User: A phenylalanine on one of the helices is the only aromatic residue at this site, among leucines, arginines and small polar residues. The target is a MurR/RpiR family transcriptional regulator from Shinella, possibly just one domain of it.

Target: MPTIQKLKEQIARGEHSFGVEQQRALSLLFDHPDVAAFGRLPSVANRCGVSQTTIVHLAKKAGFLGFKEMRAAFQRHLLERSSYCSPQGSVD

Starting nanobody: QVQLQESGGGLVQAGGSLRLSCAASGNISSIKAMGWYRQAPGKEREFVAAITRRGRTYYADSVKGRFTISRDNAKNTVYLQMNSLKPEDTAVYYCASDLQEYWGQGTQVTVSS

Structure prediction before any mutation:
Amino acid sequence: MPTIQKLKEQIARGEHSFGVEQQRALSLLFDHPDVAAFGRLPSVANRCGVSQTTIVHLAKKAGFLGFKEMRAAFQRHLLERSSYCSPQGSVD
Amino acid sequence: QVQLQESGGGLVQAGGSLRLSCAASGNISSIKAMGWYRQAPGKEREFVAAITRRGRTYYADSVKGRFTISRDNAKNTVYLQMNSLKPEDTAVYYCASDLQEYWGQGTQVTVSS
Repeated sequence: MPTIQKLKEQIARGEHSFGVEQQRALSLLFDHPDVAAFGRLPSVANRCGVSQTTIVHLAKKAGFLGFKEMRAAFQRHLLERSSYCSPQGSVD
Repeated sequence: QVQLQESGGGLVQAGGSLRLSCAASGNISSIKAMGWYRQAPGKEREFVAAITRRGRTYYADSVKGRFTISRDNAKNTVYLQMNSLKPEDTAVYYCASDLQEYWGQGTQVTVSS
């Protein structure tokens, strides 16, 4: 499963082919990771202005099993940012 | 491994205030964030607020400006100050750590009109 940081790097290098709505949704979620980290699928879709199906499909295209796994990745991303500073890179 | 104990729930009239507390115990040194979720009858559990170890806060849109989450590190306790309460805030409020990994037993908040 990719980390959010690796996903951002892959997108920046053109390694994913997201549709226009998916790109817009991902941009919002990268700017506001709390939306994905704390939200349920209907609220995330509404906040991104897309369908729930669009969120599920973008999660799978990004390399997650589905929305729940993508949410977990955003949750880890938030915890890493808030623990801050450069952790050793190993969690356990 | 982590135990969370909520308190402070009760019955309050619309426009009133309550302060919920969540005391963490057990293996608490690894906790990176704590927060509150709520579940109204017949609805799914929803996010209310969270605070990270460094003090960063997050709120659901429905409670922004009315609820304030805070943390007392010395007591390993997180508080949710709920002001301007509405009947729609009626729910069981659950404390959670590490973004939903550990949960408390819940405390009932009932807001009467």

How should I read the results of changing this binder?

Reply: The structures are models, so every effect on binding is a prediction rather than a measurement. Numbering runs sequentially along each chain, not by an antibody scheme. Each variant is compared with the parent sequence, the best design so far. The starting nanobody has no reliable placement on the target.

User: What about R to F at position 53 in CDR2, with Q to Y at 100 in CDR3?

Reply: This variant is predicted to bind more weakly. Neither it nor the start docks convincingly, so contacts cannot explain the difference. Both swaps are dropped.

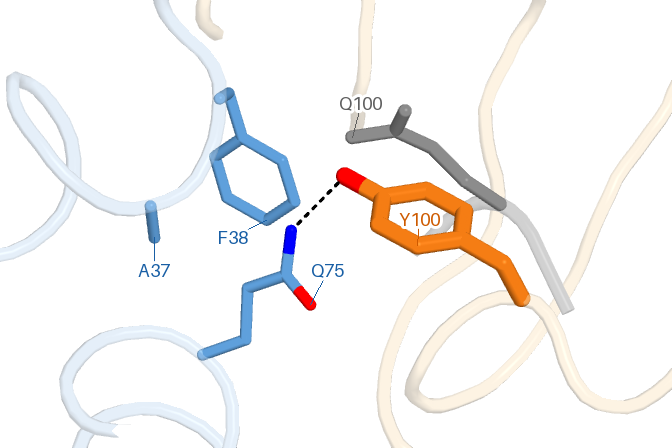
Q to Y at position 100 near target A37, F38 and Q75, with the old side chain gray, the new one orange and target residues blue. Throughout, dashed lines are the polar contacts of just the one model drawn; the text follows the consensus of the predictions, so the two can differ.

User: And K to T at position 32 in CDR1, with T to L at 52 in CDR2?

Reply: The calculation favors this pair, which becomes the parent sequence. A definite pose emerges, with the binder's T32 and L52 both against target L79. Shedding a charge and adding a greasy side chain plausibly suits that leucine, though neither swap can be credited separately.

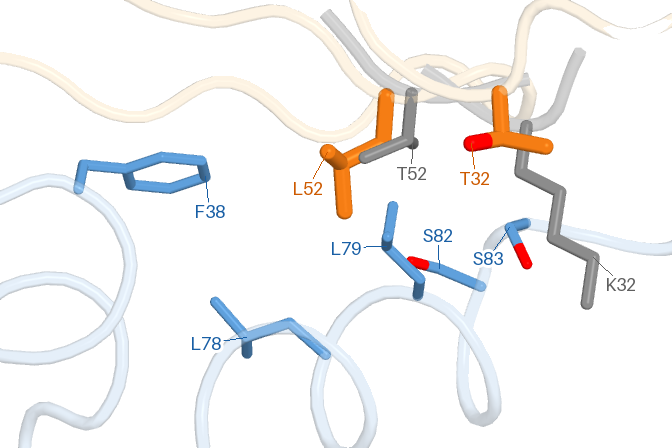
T to L at position 52 and K to T at 32, with target F38, L78, L79, S82 and S83.

User: Within CDR2, how do A to E at position 50 and Y to R at 58 fare?

Reply: They are expected to reduce affinity sharply. In the parent sequence, A50 touches target F38, while Y58 rests against target D34, F38 and L78. The variant has no dependable pose, perhaps because it brings charges to a largely nonpolar patch.

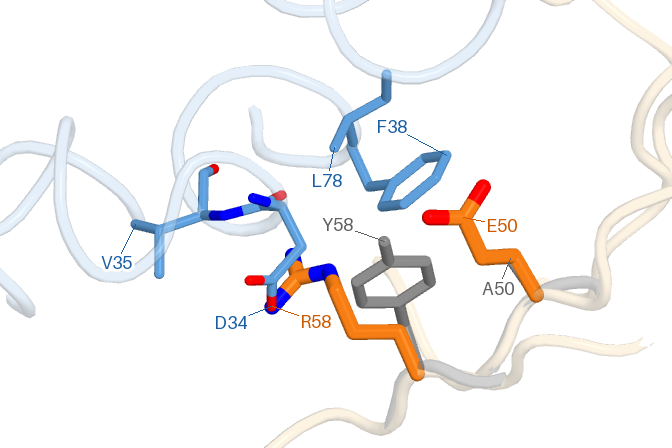
Y to R at position 58 and A to E at 50, laid onto the earlier pose, with target D34, V35, F38 and L78.

User: Suppose R goes to L at both positions 53 and 54?

Reply: Binding is predicted to be much weaker, and the placement becomes uncertain. The binder's R53 has no lasting contact and R54 only grazes target S82 and S83, so the contacts do not account for so large a drop.

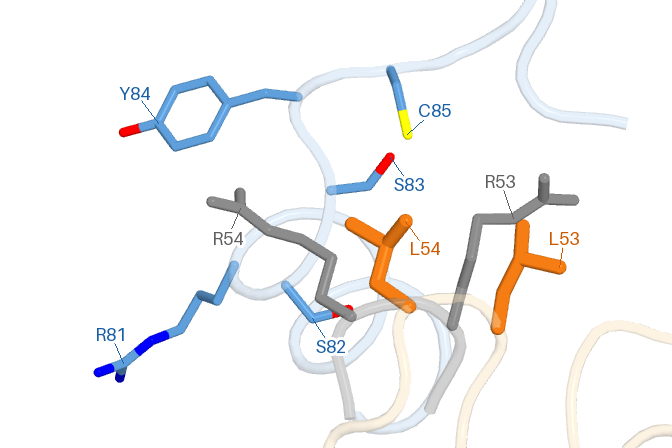
R to L at positions 53 and 54, with target R81 through C85.

User: What about R to H at position 54, with Q to Y at 100?

Reply: That combination is disfavored by the calculation. The binder's R54 brushes the target serines, and Q100 lightly meets target A37, F38, R40, R71 and Q75. With rings in their place the pose is unreliable, and either swap could be responsible.

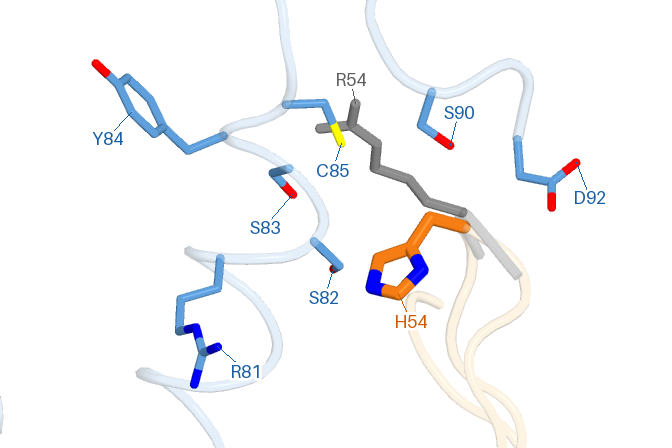
R to H at position 54, with target residues including R81, S82, S83 and Y84.

User: How about R to K at position 56 in CDR2, with L to F at 99 in CDR3?

Reply: This variant is predicted to bind far more tightly, and both swaps carry forward. The binder's L99 touches target Q75 and L79, whereas F99 also reaches A37 and F38. Binder R54 now settles against target S83, and Q100 gains a hydrogen bond to target R71. Position 56 makes no steady contact either way, so the broader ring at 99 is the likelier cause, although it is not tested alone.

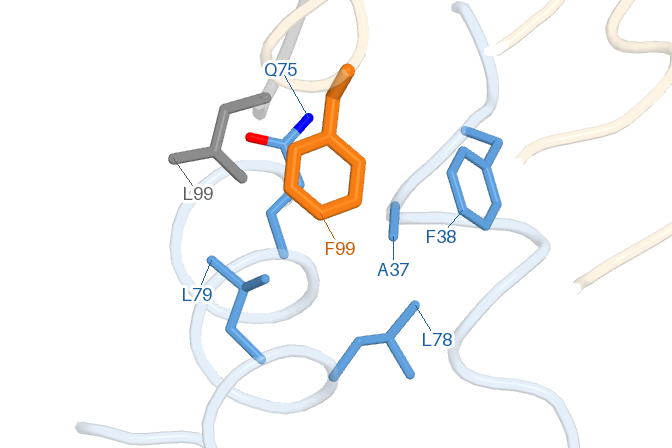
L to F at position 99, with target A37, F38, Q75, L78 and L79.

User: Then Y to D at position 58, with F to L at 99?

Reply: A large loss of affinity is expected. Both binder rings that meet target F38 are gone, and no trustworthy pose remains. The aspartate might also repel target D34.

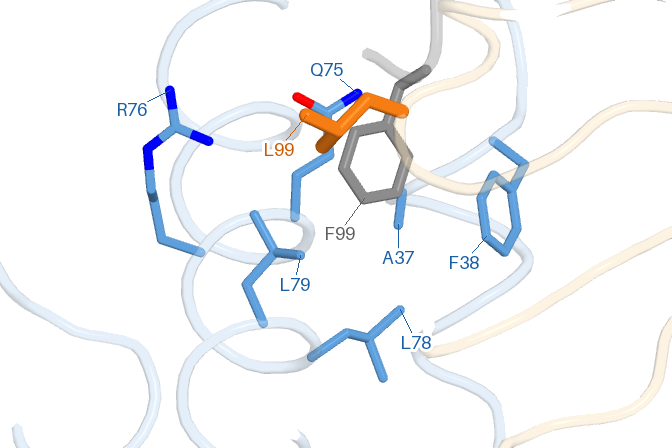
F to L at position 99, with target A37, F38, Q75, R76, L78 and L79.

User: What happens with F to N at position 99 and Q to F at 100?

Reply: The variant is predicted to bind more weakly. In the parent sequence, Q100 hydrogen-bonds to the backbone of target A37 and F38 and to R71 and Q75. F100 cannot, and instead lies against target G39, R40 and R71. Binder N99 leaves the hydrophobic patch, touching target A72 and hydrogen-bonding to R71 and the K68 backbone.

The pose shifts, bringing binder L52 onto target F38, and R53 and R54 onto L79, while binder D61 loses its salt bridge with target R47. The new contacts apparently do not repay the lost ones.

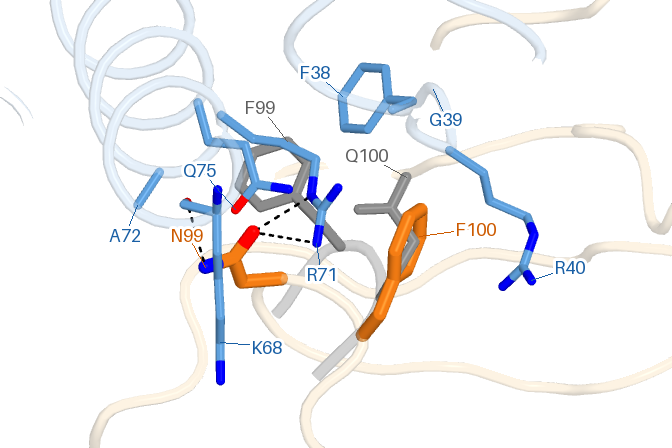
F to N at position 99 and Q to F at 100, with the old binder laid onto the new pose, near target F38, R40, K68 and R71.

User: And R to G at position 53, with Y to V at 58?

Reply: The calculation strongly disfavors them, and gives no clear placement. Valine probably cannot span target D34, F38 and L78 as the binder's Y58 does. R53 has no steady contact to lose, but glycine could loosen the loop.

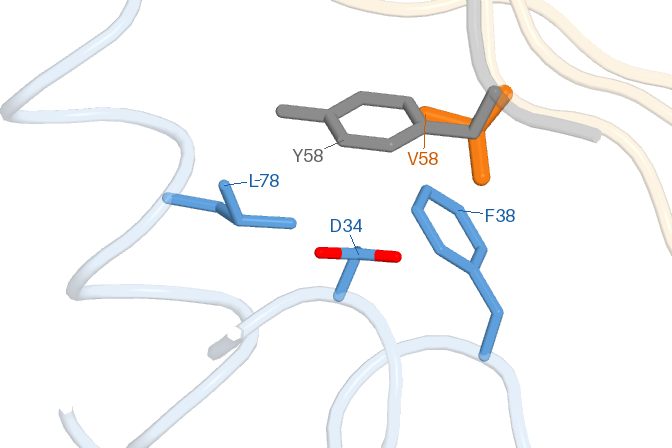
Y to V at position 58, with target D34, F38 and L78.

User: What of A to T at position 50 and Y to F at 58?

Reply: These are expected to reduce affinity. Binder T50 still touches target F38, and F58 keeps the tyrosine's neighbors, so the contacts leave the drop unexplained. The missing hydroxyl at 58 or the branching at 50 may matter.

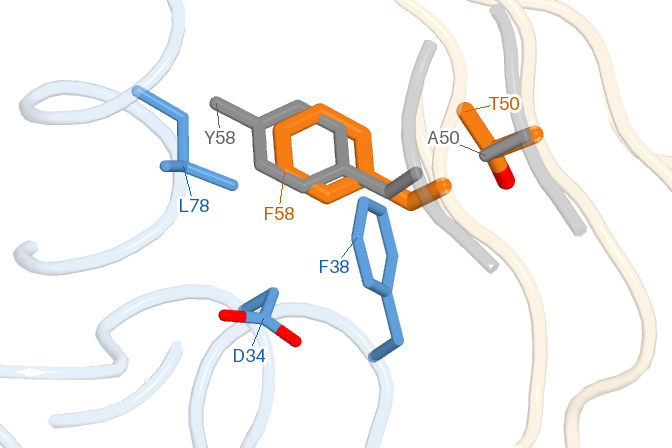
Y to F at position 58 and A to T at 50, with target D34, F38 and L78.

User: How does R to M at position 53 do, with F to Y at 99?

Reply: Much weaker binding is predicted. Binder position 53 still has no steady partner. Y99 keeps target F38 and Q75 and hydrogen-bonds to the Q75 backbone, but lets go of A37 and L79. Binder Q100 loses its hydrogen bonds to target R71 and the A37 backbone, and the D61 salt bridge disappears. The added hydroxyl may force the ring to sit differently.

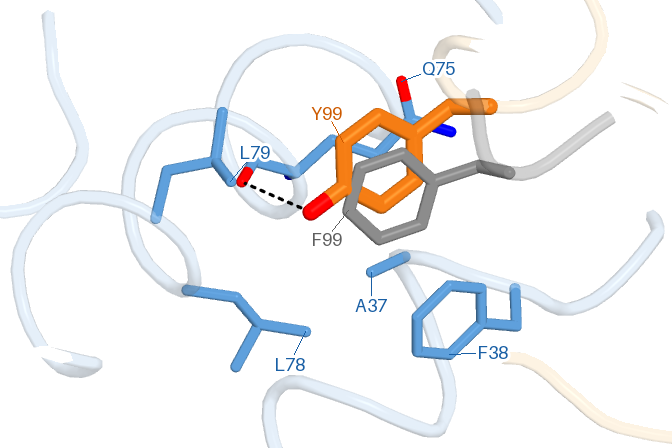
F to Y at position 99, with target A37, F38, Q75, L78 and L79.

User: What about R to K at position 54 and Y to M at 58?

Reply: This pair is heavily disfavored by the calculation. Binder K54 touches target S83 just as arginine does, and K56 picks up S82. M58 retains target F38 and L78 but not D34, which suggests that a flexible chain is a poor substitute for the flat tyrosine.

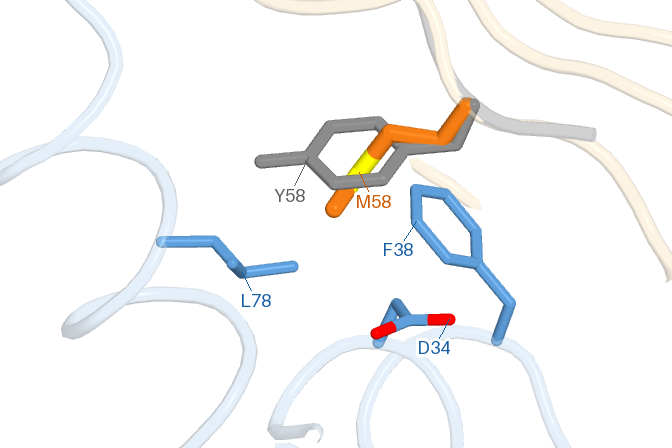
Y to M at position 58, with target D34, F38 and L78.

User: And L to H at position 52, with F to S at 99?

Reply: Affinity is expected to fall steeply, and the pose is no longer dependable. Binder L52 covers target L78 and L79, and F99 also leans on L79. Making both polar probably leaves those leucines without a suitable partner.

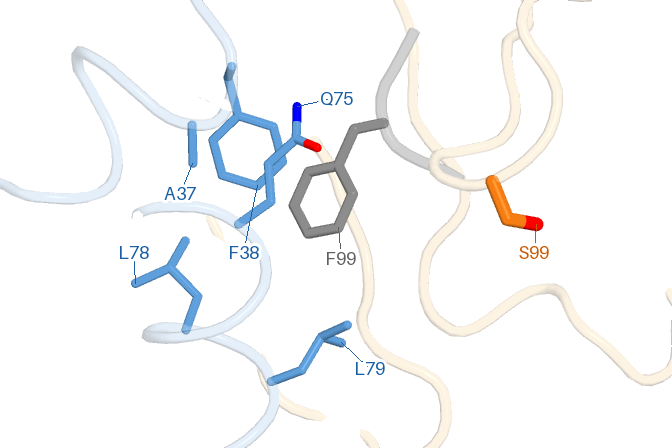
F to S at position 99, laid onto the earlier pose, with target A37, F38, Q75, L78 and L79.

User: Take R to Y at position 53, with F to L at 99?

Reply: The prediction is far weaker binding, with no convincing pose. Binder R53 has no lasting contact, so suspicion falls on losing F99's reach to target A37 and F38, though an effect of the tyrosine cannot be excluded.

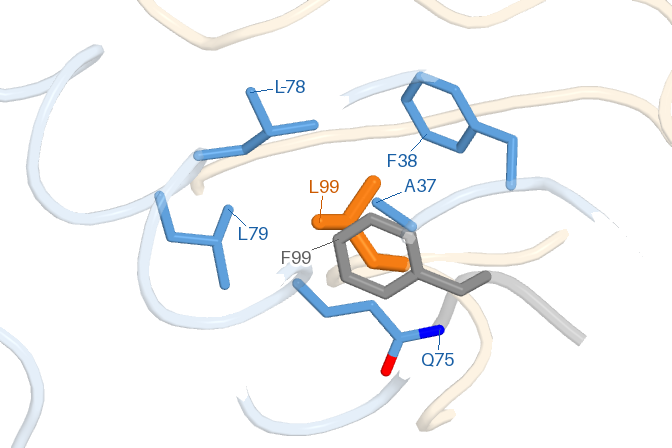
F to L at position 99, with target A37, F38, Q75, L78 and L79.

User: What about A to S at position 50, with D to N at 98 in CDR3?

Reply: These swaps are expected to enhance affinity, and they join the parent sequence. Binder S50 touches target F38 as alanine does, and position 98 has no steady contact before or after. The pose shifts: framework E44 of the binder gains a salt bridge with target R40, while Q100 loses its hydrogen bond to target R71. The benefit may come from this repositioning, but which swap drives it is unclear.

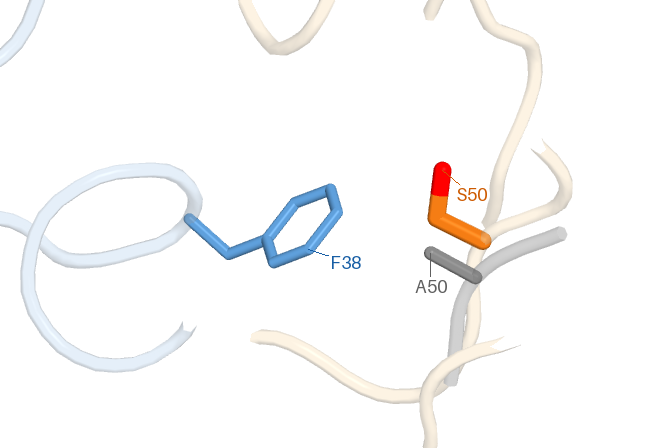
A to S at position 50, with target F38.

User: How about T to F at position 32, with F to L at 99?

Reply: The calculation disfavors this by a wide margin, and the docking becomes uncertain. A ring may be too bulky where binder T32 meets target L79, and the broad contact of F99 is given up too.

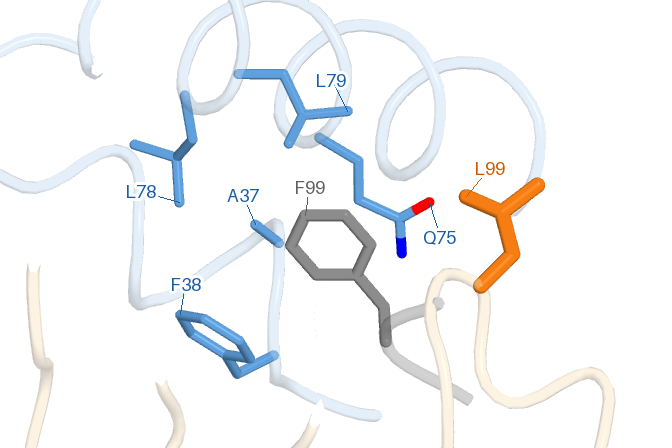
F to L at position 99, laid onto the earlier pose, with target A37, F38, Q75, L78 and L79.

User: And Y to F at position 59 in CDR2, with F to I at 99?

Reply: The variant is predicted to bind much more weakly and has no reliable pose. Binder Y59 makes no steady contact, so the likelier problem is that isoleucine, although hydrophobic, cannot stretch from target F38 to L79 like the ring.

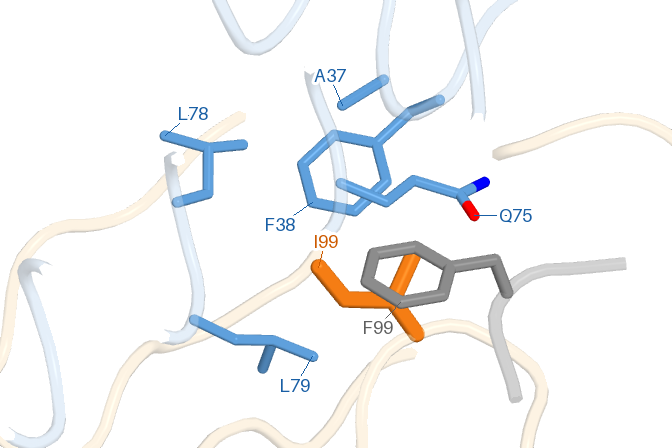
F to I at position 99, with target A37, F38, Q75, L78 and L79.

User: What about S to R at position 50, with F to I at 99?

Reply: A major reduction in affinity is expected, again without a clear placement. Binder S50 and F99 both touch target F38. A long, charged arginine may crowd that ring just as the aromatic contact from 99 is removed.

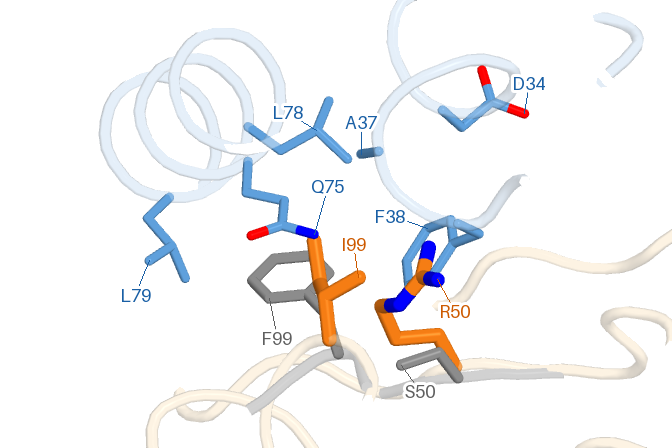
F to I at position 99 and S to R at 50, laid onto the earlier pose, with target residues including D34, F38 and L79.

User: And R to S at position 54, with Y to G at 59?

Reply: Predicted binding is about unchanged, so the parent sequence stays. Binder R54 rests against target S82, and S54 keeps that contact and adds a hydrogen bond as the pose shifts. Position 59 has no steady partner in either form. Neither large side chain seems essential here.

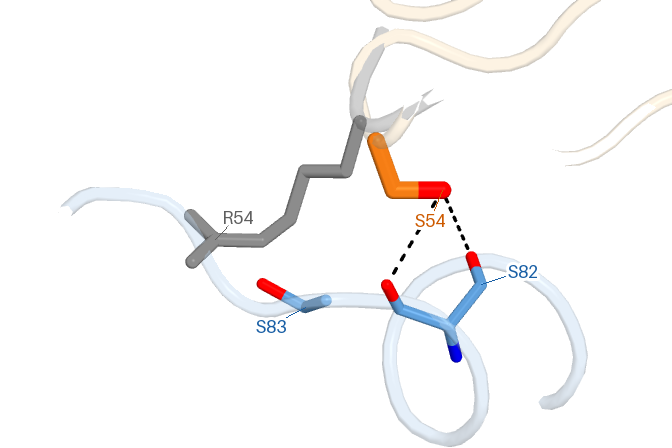
R to S at position 54, with target S82 and S83.

User: Which design comes out best overall?

Reply: The one carrying T32, S50, L52, K56, N98 and F99. It is predicted to bind far more tightly than the start, with a confidently modeled interface.

Its sequence: QVQLQESGGGLVQAGGSLRLSCAASGNISSITAMGWYRQAPGKEREFVASILRRGKTYYADSVKGRFTISRDNAKNTVYLQMNSLKPEDTAVYYCASNFQEYWGQGTQVTVSS

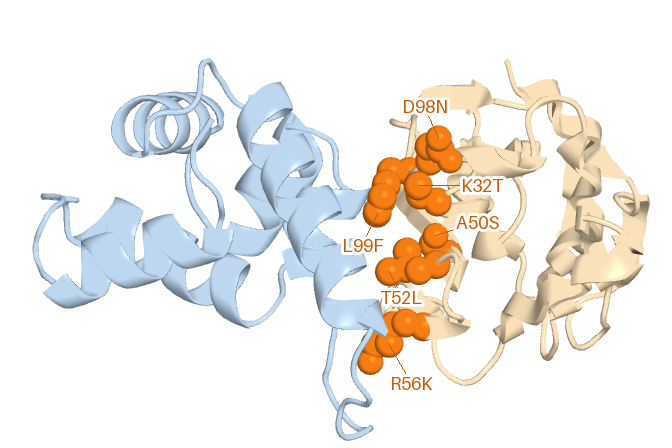
The whole final complex, with the target pale blue, the binder pale orange and side chains that differ from the start as orange spheres.

User: So what does this target want from a binder?

Reply: The predictions favor enclosing target F38 and covering the nearby leucines. The binder's F99 spans target A37, F38, Q75 and L79, its Y58 spans D34, F38 and L78, and framework F47 also meets F38. A small alanine or serine suits binder position 50 beside that ring, while L52 and the compact T32 cover target L78 and L79 respectively.

Around that core, the models favor polar partners: binder Q100 hydrogen-bonding to target Q75 and the backbone of A37 and F38, and binder E44 pairing with target R40. Binder positions 54 and 59 appear able to accept small residues.

Every variant that replaces F99 or Y58 is disfavored, even with the other aromatic of that pair. Because swaps always come in twos, individual blame remains an inference. Still, the predictions argue against replacing those rings, putting a charge at binder position 50, or trading Q100 for an aromatic side chain.